Mutations in a nanobody directed against a HicA-related protein

The starting design is a 120-residue nanobody (VHH) modelled against a HicA-related toxin-antitoxin protein from Hyphomicrobiales, possibly a single domain of it. All structures and binding effects described here are computed, and none is measured. Numbering is sequential along each chain and follows no antibody scheme.

Target: MPLPGEDAGAPVPMSSKRLEKMRTNPRNDWTIEDIVKVCRDLGMNCHRPSSGSHYTVSSGFLVGALTVPYKRPIKPVYIRQLVSLADAHVRASSGGAGE

Starting design: QVQLQESGGGLVQPGGSLRLSCAASGSISKNNVMGWYRQTPGNQRELVATINSAGNIFYADSLKGRFTISRENAENTVYLQMNSLKPEDTAIYYCKYGVVLGWSPGPGYWGQGTQVTVSS

Here is the predicted structure of the unmutated complex.
Amino acid sequence: MPLPGEDAGAPVPMSSKRLEKMRTNPRNDWTIEDIVKVCRDLGMNCHRPSSGSHYTVSSGFLVGALTVPYKRPIKPVYIRQLVSLADAHVRASSGGAGE
Amino acid sequence: QVQLQESGGGLVQPGGSLRLSCAASGSISKNNVMGWYRQTPGNQRELVATINSAGNIFYADSLKGRFTISRENAENTVYLQMNSLKPEDTAIYYCKYGVVLGWSPGPGYWGQGTQVTVSS
């Protein structure tokens, strides 16, 4: 049930509070579960391979995937790469009337 | 240069179905995104769904699973299956083709649009 002040019936802007925390603090104790939540919030694809130690993150607006080792803690370089991909994903979704 | 040929629009009763198709021709990039947008009078074009050349898909949340996007890469054709249509789905539906350069959008092309009207 949405909190007071939330509009459950209107389109929700593509955003993630967790992504913003990742942007400001990439060295925090981030986990693969945090990345999965960000992907869910933004509508990005996040795939766990049947074997191996990596997740693949991708966007339906872009081509090319980010491969993230899931071992905790997630190294900051991967958090910064996720932020970059997520920013590109959001920009591409917002600029749908591209030239 | 890329040209887009849309088809499949029309008049349908609430609860009905339509399938839109859009064929892209010309200088087709290996890495691309195709998709559908819709527009009602006085409003900006609204994203419906996209699918990239690798098969990754995005759906706008407002569809509630009623629409399915697919593509045939050999023919550079994208489809939008629209089920359980409602009057609020009435709009001009536009196909879009975009080149993708890494994680950056490149040149984009729009079709002429096809009218979908859902009315009793």
């Amino acid at each position: 049930m949405p909190l007071p002040g939330e509009d459950a019936g209107a389109p929700v802007p593509m955003s993630s509070k967790r992504l913003e925390k990742m942007r400001t603090n990439p060295r925090n104790d981030w986990t693969i579960e945090d990345i999965v939540k960000v992907c869910r919030d933004l509508g990005m694809n996040c795939h766990r391979p049947s074997s191996g130690s990596h997740y693949t993150v991708s966007s339906g607006f872009l081509v090319g995937a980010l491969t993230v080792p899931y071992k905790r803690p997630i190294k900051p370089v991967y958090i910064r790469q996720l932020v970059s991909l997520a920013d590109a994903h959001v920009r591409a979704s917002s600029g749908g009337a591209g030239e | 240069q890329v040209q887009l040929q849309e088809s499949g629009g029309g008049l349908v009763q609430p609860g009905g179905s339509l399938r839109l198709s859009c064929a892209a021709s010309g200088s087709i990039s290996k890495n691309n995104v195709m998709g559908w947008y819709r527009q009602t009078p006085g409003n900006q074009r609204e994203l419906v769904a996209t699918i990239n050349s690798a098969g990754n898909i995005f759906y706008a949340d407002s569809l509630k699973g009623r629409f399915t996007i697919s593509r045939e890469n050999a023919e550079n054709t994208v489809y939008l299956q629209m089920n359980s249509l409602k009057p609020e789905d009435t709009a001009i539906y536009y196909c879009k083709y975009g080149v993708v350069l890494g994680w950056s959008p490149g040149p984009g092309y729009w079709g002429q649009g096809t009218q979908v009207t859902v009315s009793s």

The nanobody sits over the target loop running from S59 to A65. Binder V33, L47, T50 and F58 surround target F61, and F58 also reaches target M14, G43 and H89. Binder N31, N52 and V100 meet target V63. In CDR2, T50 and N52 hydrogen-bond to the loop's backbone and N56 to target S58. In CDR3, W103 rests against S84 and L85 of a target helix. Each design is made from the best one so far, the incumbent, and compared with it.

A54D, in CDR2, is predicted to boost binding. The alanine has no steady contact with the target, whereas the aspartate comes just within reach of target V63 and G64. A longer, polar side chain may suit the exposed backbone there, although so light a contact does not establish the cause. This design becomes the incumbent.

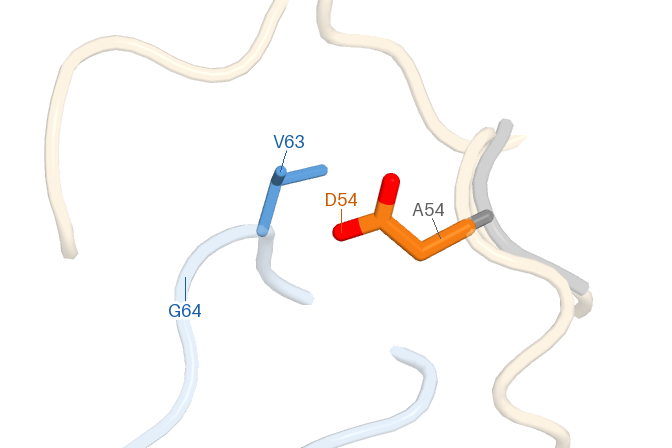
A54D beside target V63 and G64, with the old side chain in gray, the new one in orange and target residues in blue. Throughout, dashed lines are the polar contacts of just the one model drawn; some don't hold up in repeat predictions, and the text doesn't count them.

N32Y, in CDR1, is computed to be strongly unfavorable. The asparagine only grazes target V63, yet with tyrosine the nanobody has no reliable placement on the target. That marginal contact does not explain the loss; the large ring may disturb the shape of CDR1.

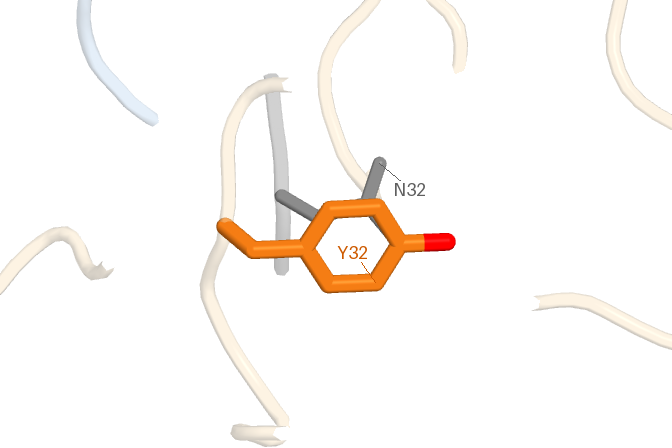
N32Y, with no target residue close enough to be drawn.

With V100F in CDR3, the nanobody is expected to be a much weaker binder. The valine lies against target L62 and V63, and the phenylalanine design yields no dependable model of the complex. Both residues are hydrophobic, so the likely difficulty is fitting an aromatic ring where a compact, branched side chain sits.

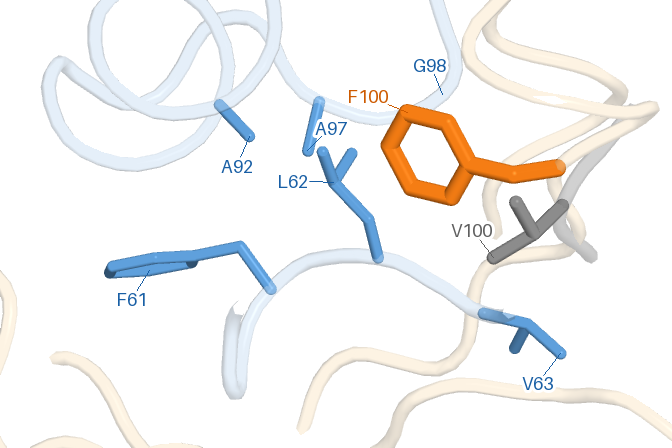
V100F among target F61, L62, V63, A92, A97 and G98.

N31T/N52S/G106Y is predicted to diminish binding sharply. In the incumbent, N31 in CDR1 and N52 in CDR2 both touch target V63, and N52 hydrogen-bonds to the backbone of target S59 and L62. G106 in CDR3 makes no lasting contact, though glycine can give a loop needed flexibility. The new complex cannot be modelled with confidence, and the loss cannot be assigned to any one mutation.

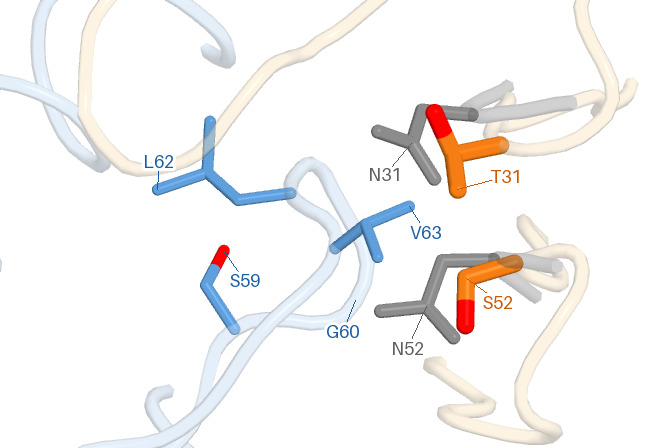
N52S and N31T near target S59, G60, L62 and V63.

The combination F58L/V99T/V100G is computed to be highly unfavorable. It takes away the CDR2 ring that meets target M14, G43, F61 and H89, as well as the CDR3 side chain against target L62 and V63; binder V99 has no regular partner. No convincing binding arrangement remains. Shrinking two hydrophobic contact residues is a plausible cause, but their effects are not separated.

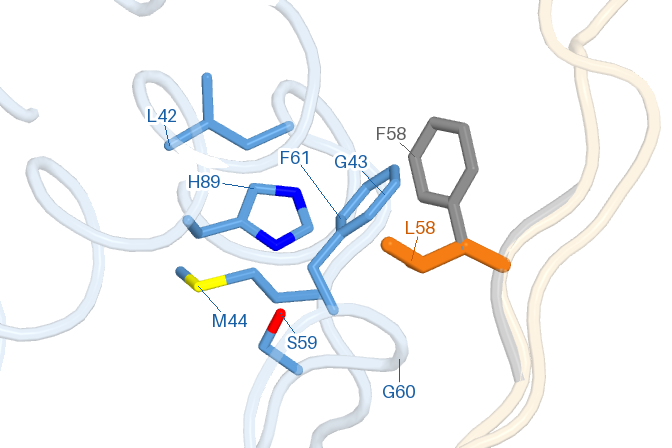
F58L overlaid on the incumbent's pose, with target L42, G43, G60, F61 and H89 among the residues drawn.

I51N, in CDR2, is expected to give a weaker binder. Isoleucine and asparagine both merely brush target G60, so the contacts do not account for the difference. This position usually faces the nanobody's core, where a polar amide might support CDR2 less well.

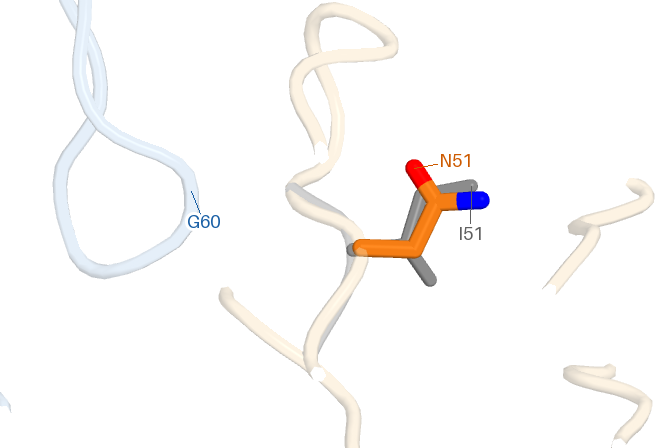
I51N next to target G60.

For T50K, also in CDR2, the prediction is greatly diminished binding. The threonine hydrogen-bonds to the backbone of target G60 while lying against target F61, and the lysine design has no well-defined position on the target. A long, charged side chain probably cannot reproduce that close fit beside an aromatic ring.

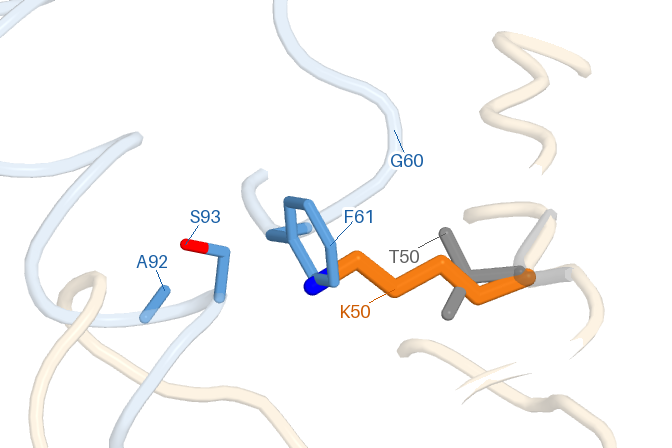
T50K overlaid on the incumbent's pose, near target G60, F61, A92 and S93.

S104R, in CDR3, is computed to be favorable. Like the serine, the arginine only skims target L62, but the neighboring binder P105 now settles against that leucine. No salt bridge appears, so the benefit may come indirectly from an adjustment of CDR3. The incumbent now carries A54D/S104R.

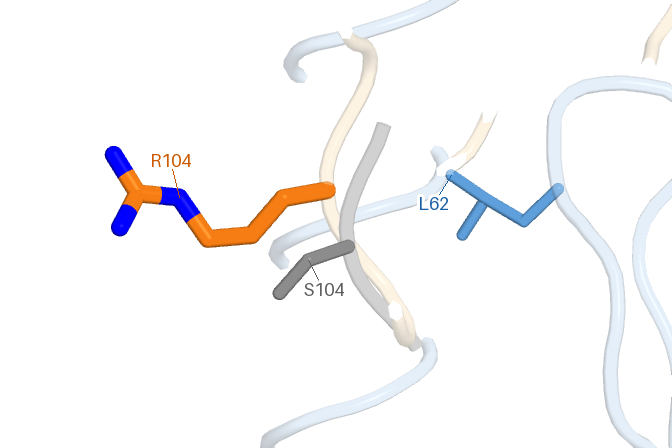
S104R near target L62.

F58Y leaves predicted binding essentially unchanged. The tyrosine meets the same target residues as the phenylalanine: M14, G43, F61 and H89. The site appears to accommodate the hydroxyl without gaining from it, and the incumbent is retained.

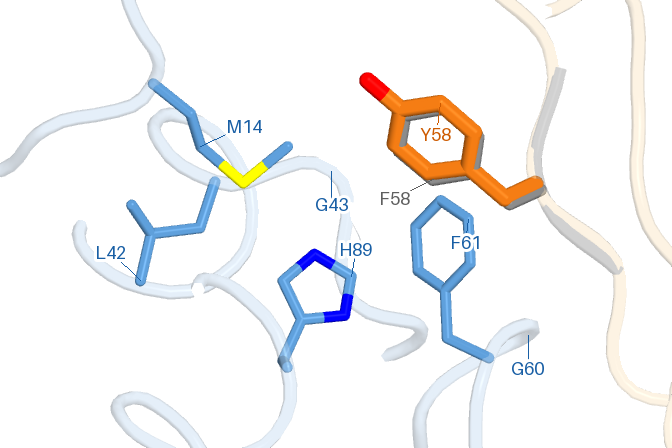
F58Y among target M14, L42, G43, G60, F61 and H89.

N52S/F58Y/P105V is expected to be a stronger binder. Binder S52 keeps the hydrogen bond to the backbone of target L62 but gives up the asparagine's contacts with target S59 and V63. Binder Y58 adds target G60 to the ring's partners. V105 only lightly approaches target F61, L62, A92 and G98, whereas the proline sat firmly against L62 and A92.

Nearby contacts shift as well. Binder D54 now lies against target V63 and hydrogen-bonds to the backbone of target G64, and binder N56 meets target S59. Binder V33 loses target L62, while binder W103 loses target L66 and its own bond to G64. The smaller serine may let CDR2 settle closer, but none of the mutations is isolated here. N52S also belonged to the unfavorable N31T/N52S/G106Y, which suggests that its companions matter. All three mutations pass into the new incumbent.

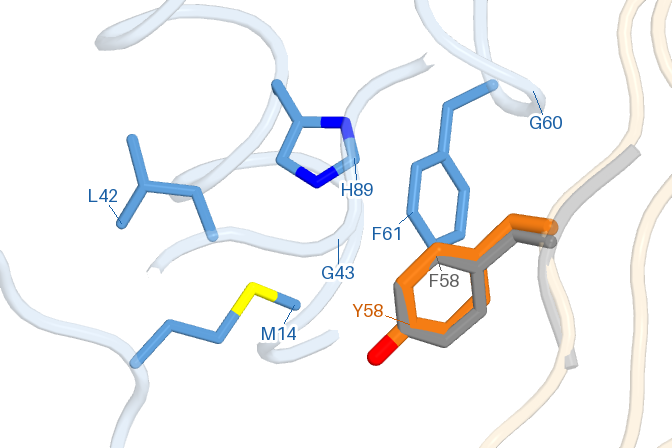
F58Y within N52S/F58Y/P105V, surrounded by target M14, L42, G43, G60, F61 and H89.

N31Y/V100L/L101K is predicted to diminish binding severely. Binder N31 and V100 converge on target V63, with V100 also against target L62, while L101 in CDR3 has no stable contact. The model no longer docks the nanobody convincingly. Larger side chains could crowd the target loop, in keeping with V100F, although the added lysine may also contribute.

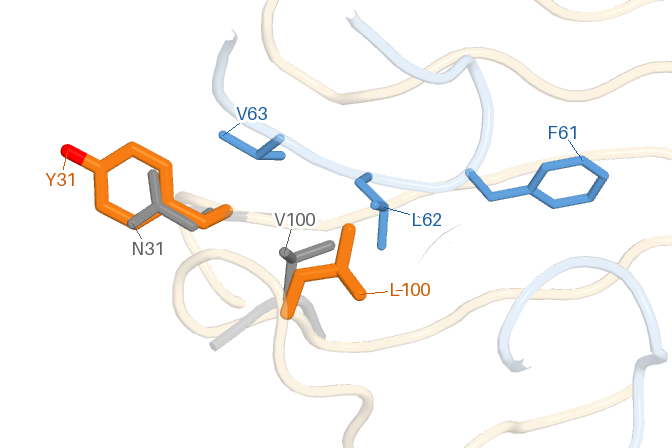
V100L and N31Y around target F61, L62 and V63.

The conservative CDR2 mutation I51L is computed to be unfavorable. The faint contact with target G60 persists and again offers no explanation. Since leucine and asparagine both fall short, isoleucine's particular branched shape may matter within the nanobody, beyond hydrophobicity alone.

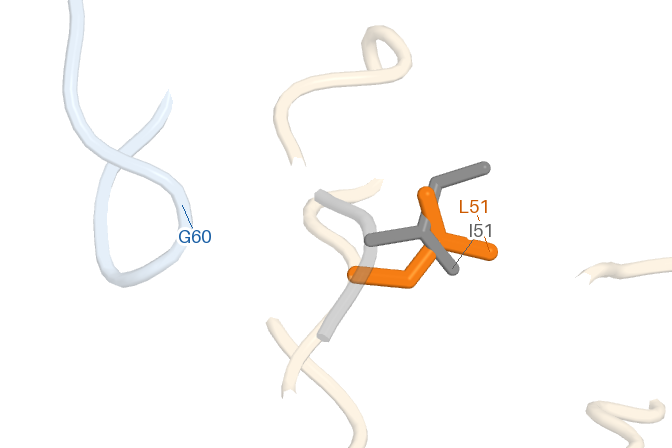
I51L next to target G60.

S52P is expected to make a far weaker binder. The serine hydrogen-bonds to the backbone of target L62, and with proline no trustworthy complex emerges. Unlike serine and asparagine, proline cannot donate a hydrogen bond, and its ring may also distort CDR2.

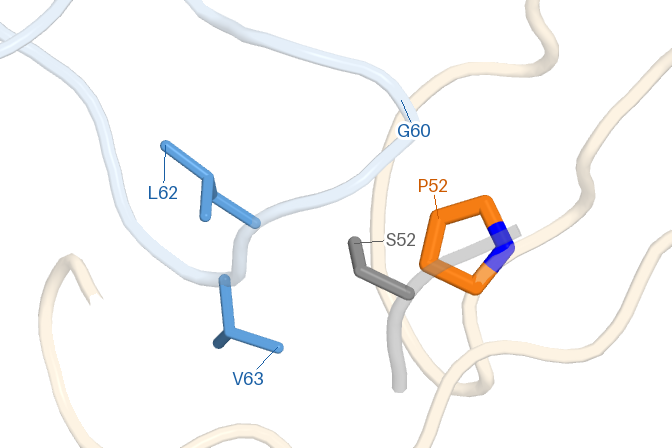
S52P near target G60, L62 and V63.

At the base of CDR3, K96S is predicted to diminish binding greatly. The lysine hydrogen-bonds to the backbone of target G96 in the starting design, but in the incumbent it only grazes target A97. With serine, the nanobody's placement becomes uncertain. So slight a contact hardly explains this, and the lysine may instead help to support CDR3.

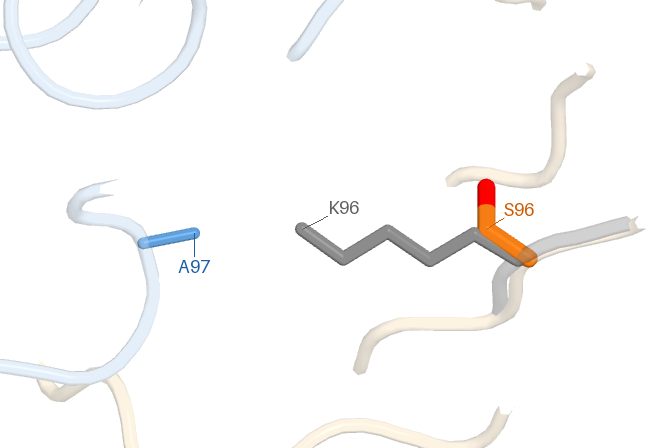
K96S overlaid on the incumbent's pose, near target A97.

Y58S, in CDR2, is computed to be strongly unfavorable. The serine still touches target F61 and forms a hydrogen bond to the backbone of target G60, but the ring's contacts with target M14, G43 and H89 disappear. Binder N56 also loses its bond to target S58, and binder V100 its contact with target L62. The new hydrogen bond apparently cannot replace a broad aromatic surface.

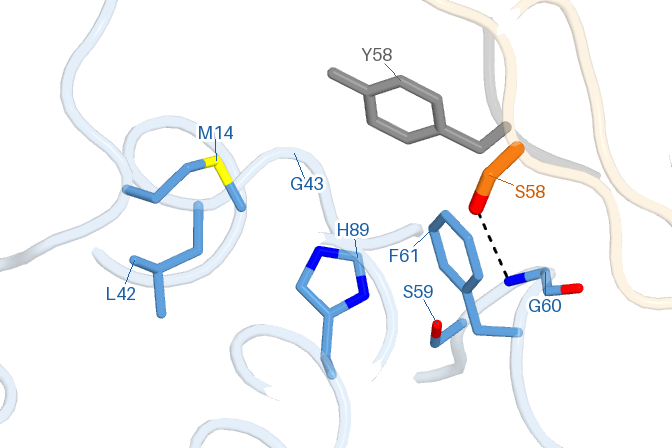
Y58S with target M14, L42, G43, S59, G60, F61 and H89.

The reversion Y58F is computed to be about neutral. Phenylalanine keeps the contacts with target G43, G60, F61 and H89, though not M14, and the incumbent stays. Together with F58Y, this points to the ring as the important feature, and suggests that the gain from N52S/F58Y/P105V comes from N52S, P105V or both.

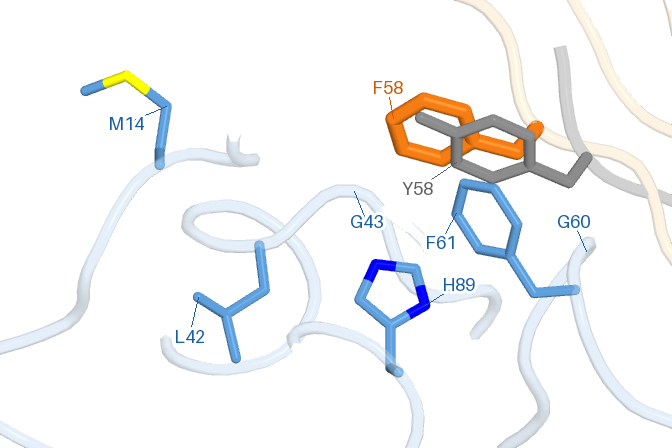
Y58F among target M14, L42, G43, G60, F61 and H89.

The best design overall carries N52S/A54D/F58Y/S104R/P105V. It has a confidently modelled interface and is expected to be a much stronger binder than the starting design.

Final design: QVQLQESGGGLVQPGGSLRLSCAASGSISKNNVMGWYRQTPGNQRELVATISSDGNIYYADSLKGRFTISRENAENTVYLQMNSLKPEDTAIYYCKYGVVLGWRVGPGYWGQGTQVTVSS

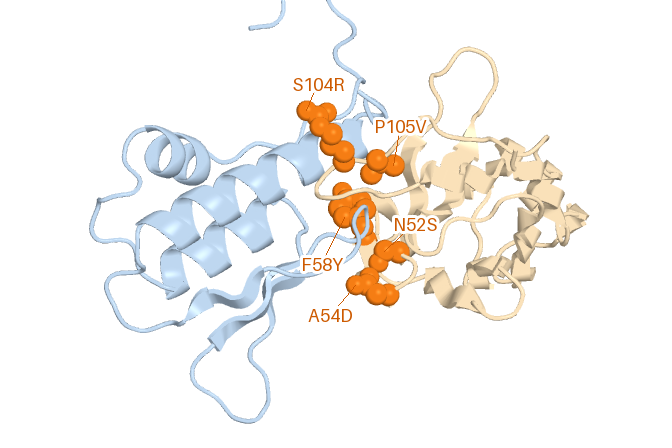
The final complex, with the target in pale blue, the binder in pale orange and side chains that differ from the start as orange spheres.

The predictions favor a binder that covers the hydrophobic side chains of the target's S59–A65 loop while hydrogen-bonding to its backbone. Binder position 58 needs an aromatic ring, phenylalanine or tyrosine, against target G43, F61 and H89. Short polar side chains suit the backbone, with binder T50 bonding to target G60, S52 to L62, and D54 to G64. Compact V100 suits target L62 and V63, and R104 is favored despite little direct contact. Binder N31, V33, L47, N56 and W103 complete the main interface, though none is tested alone.

The predictions argue against aromatic bulk at binder positions 32 and 100, lysine at 50, proline at 52 and loss of the ring at 58. They also favor keeping binder I51 and K96, which make little contact with the target but lose predicted binding in every replacement tried.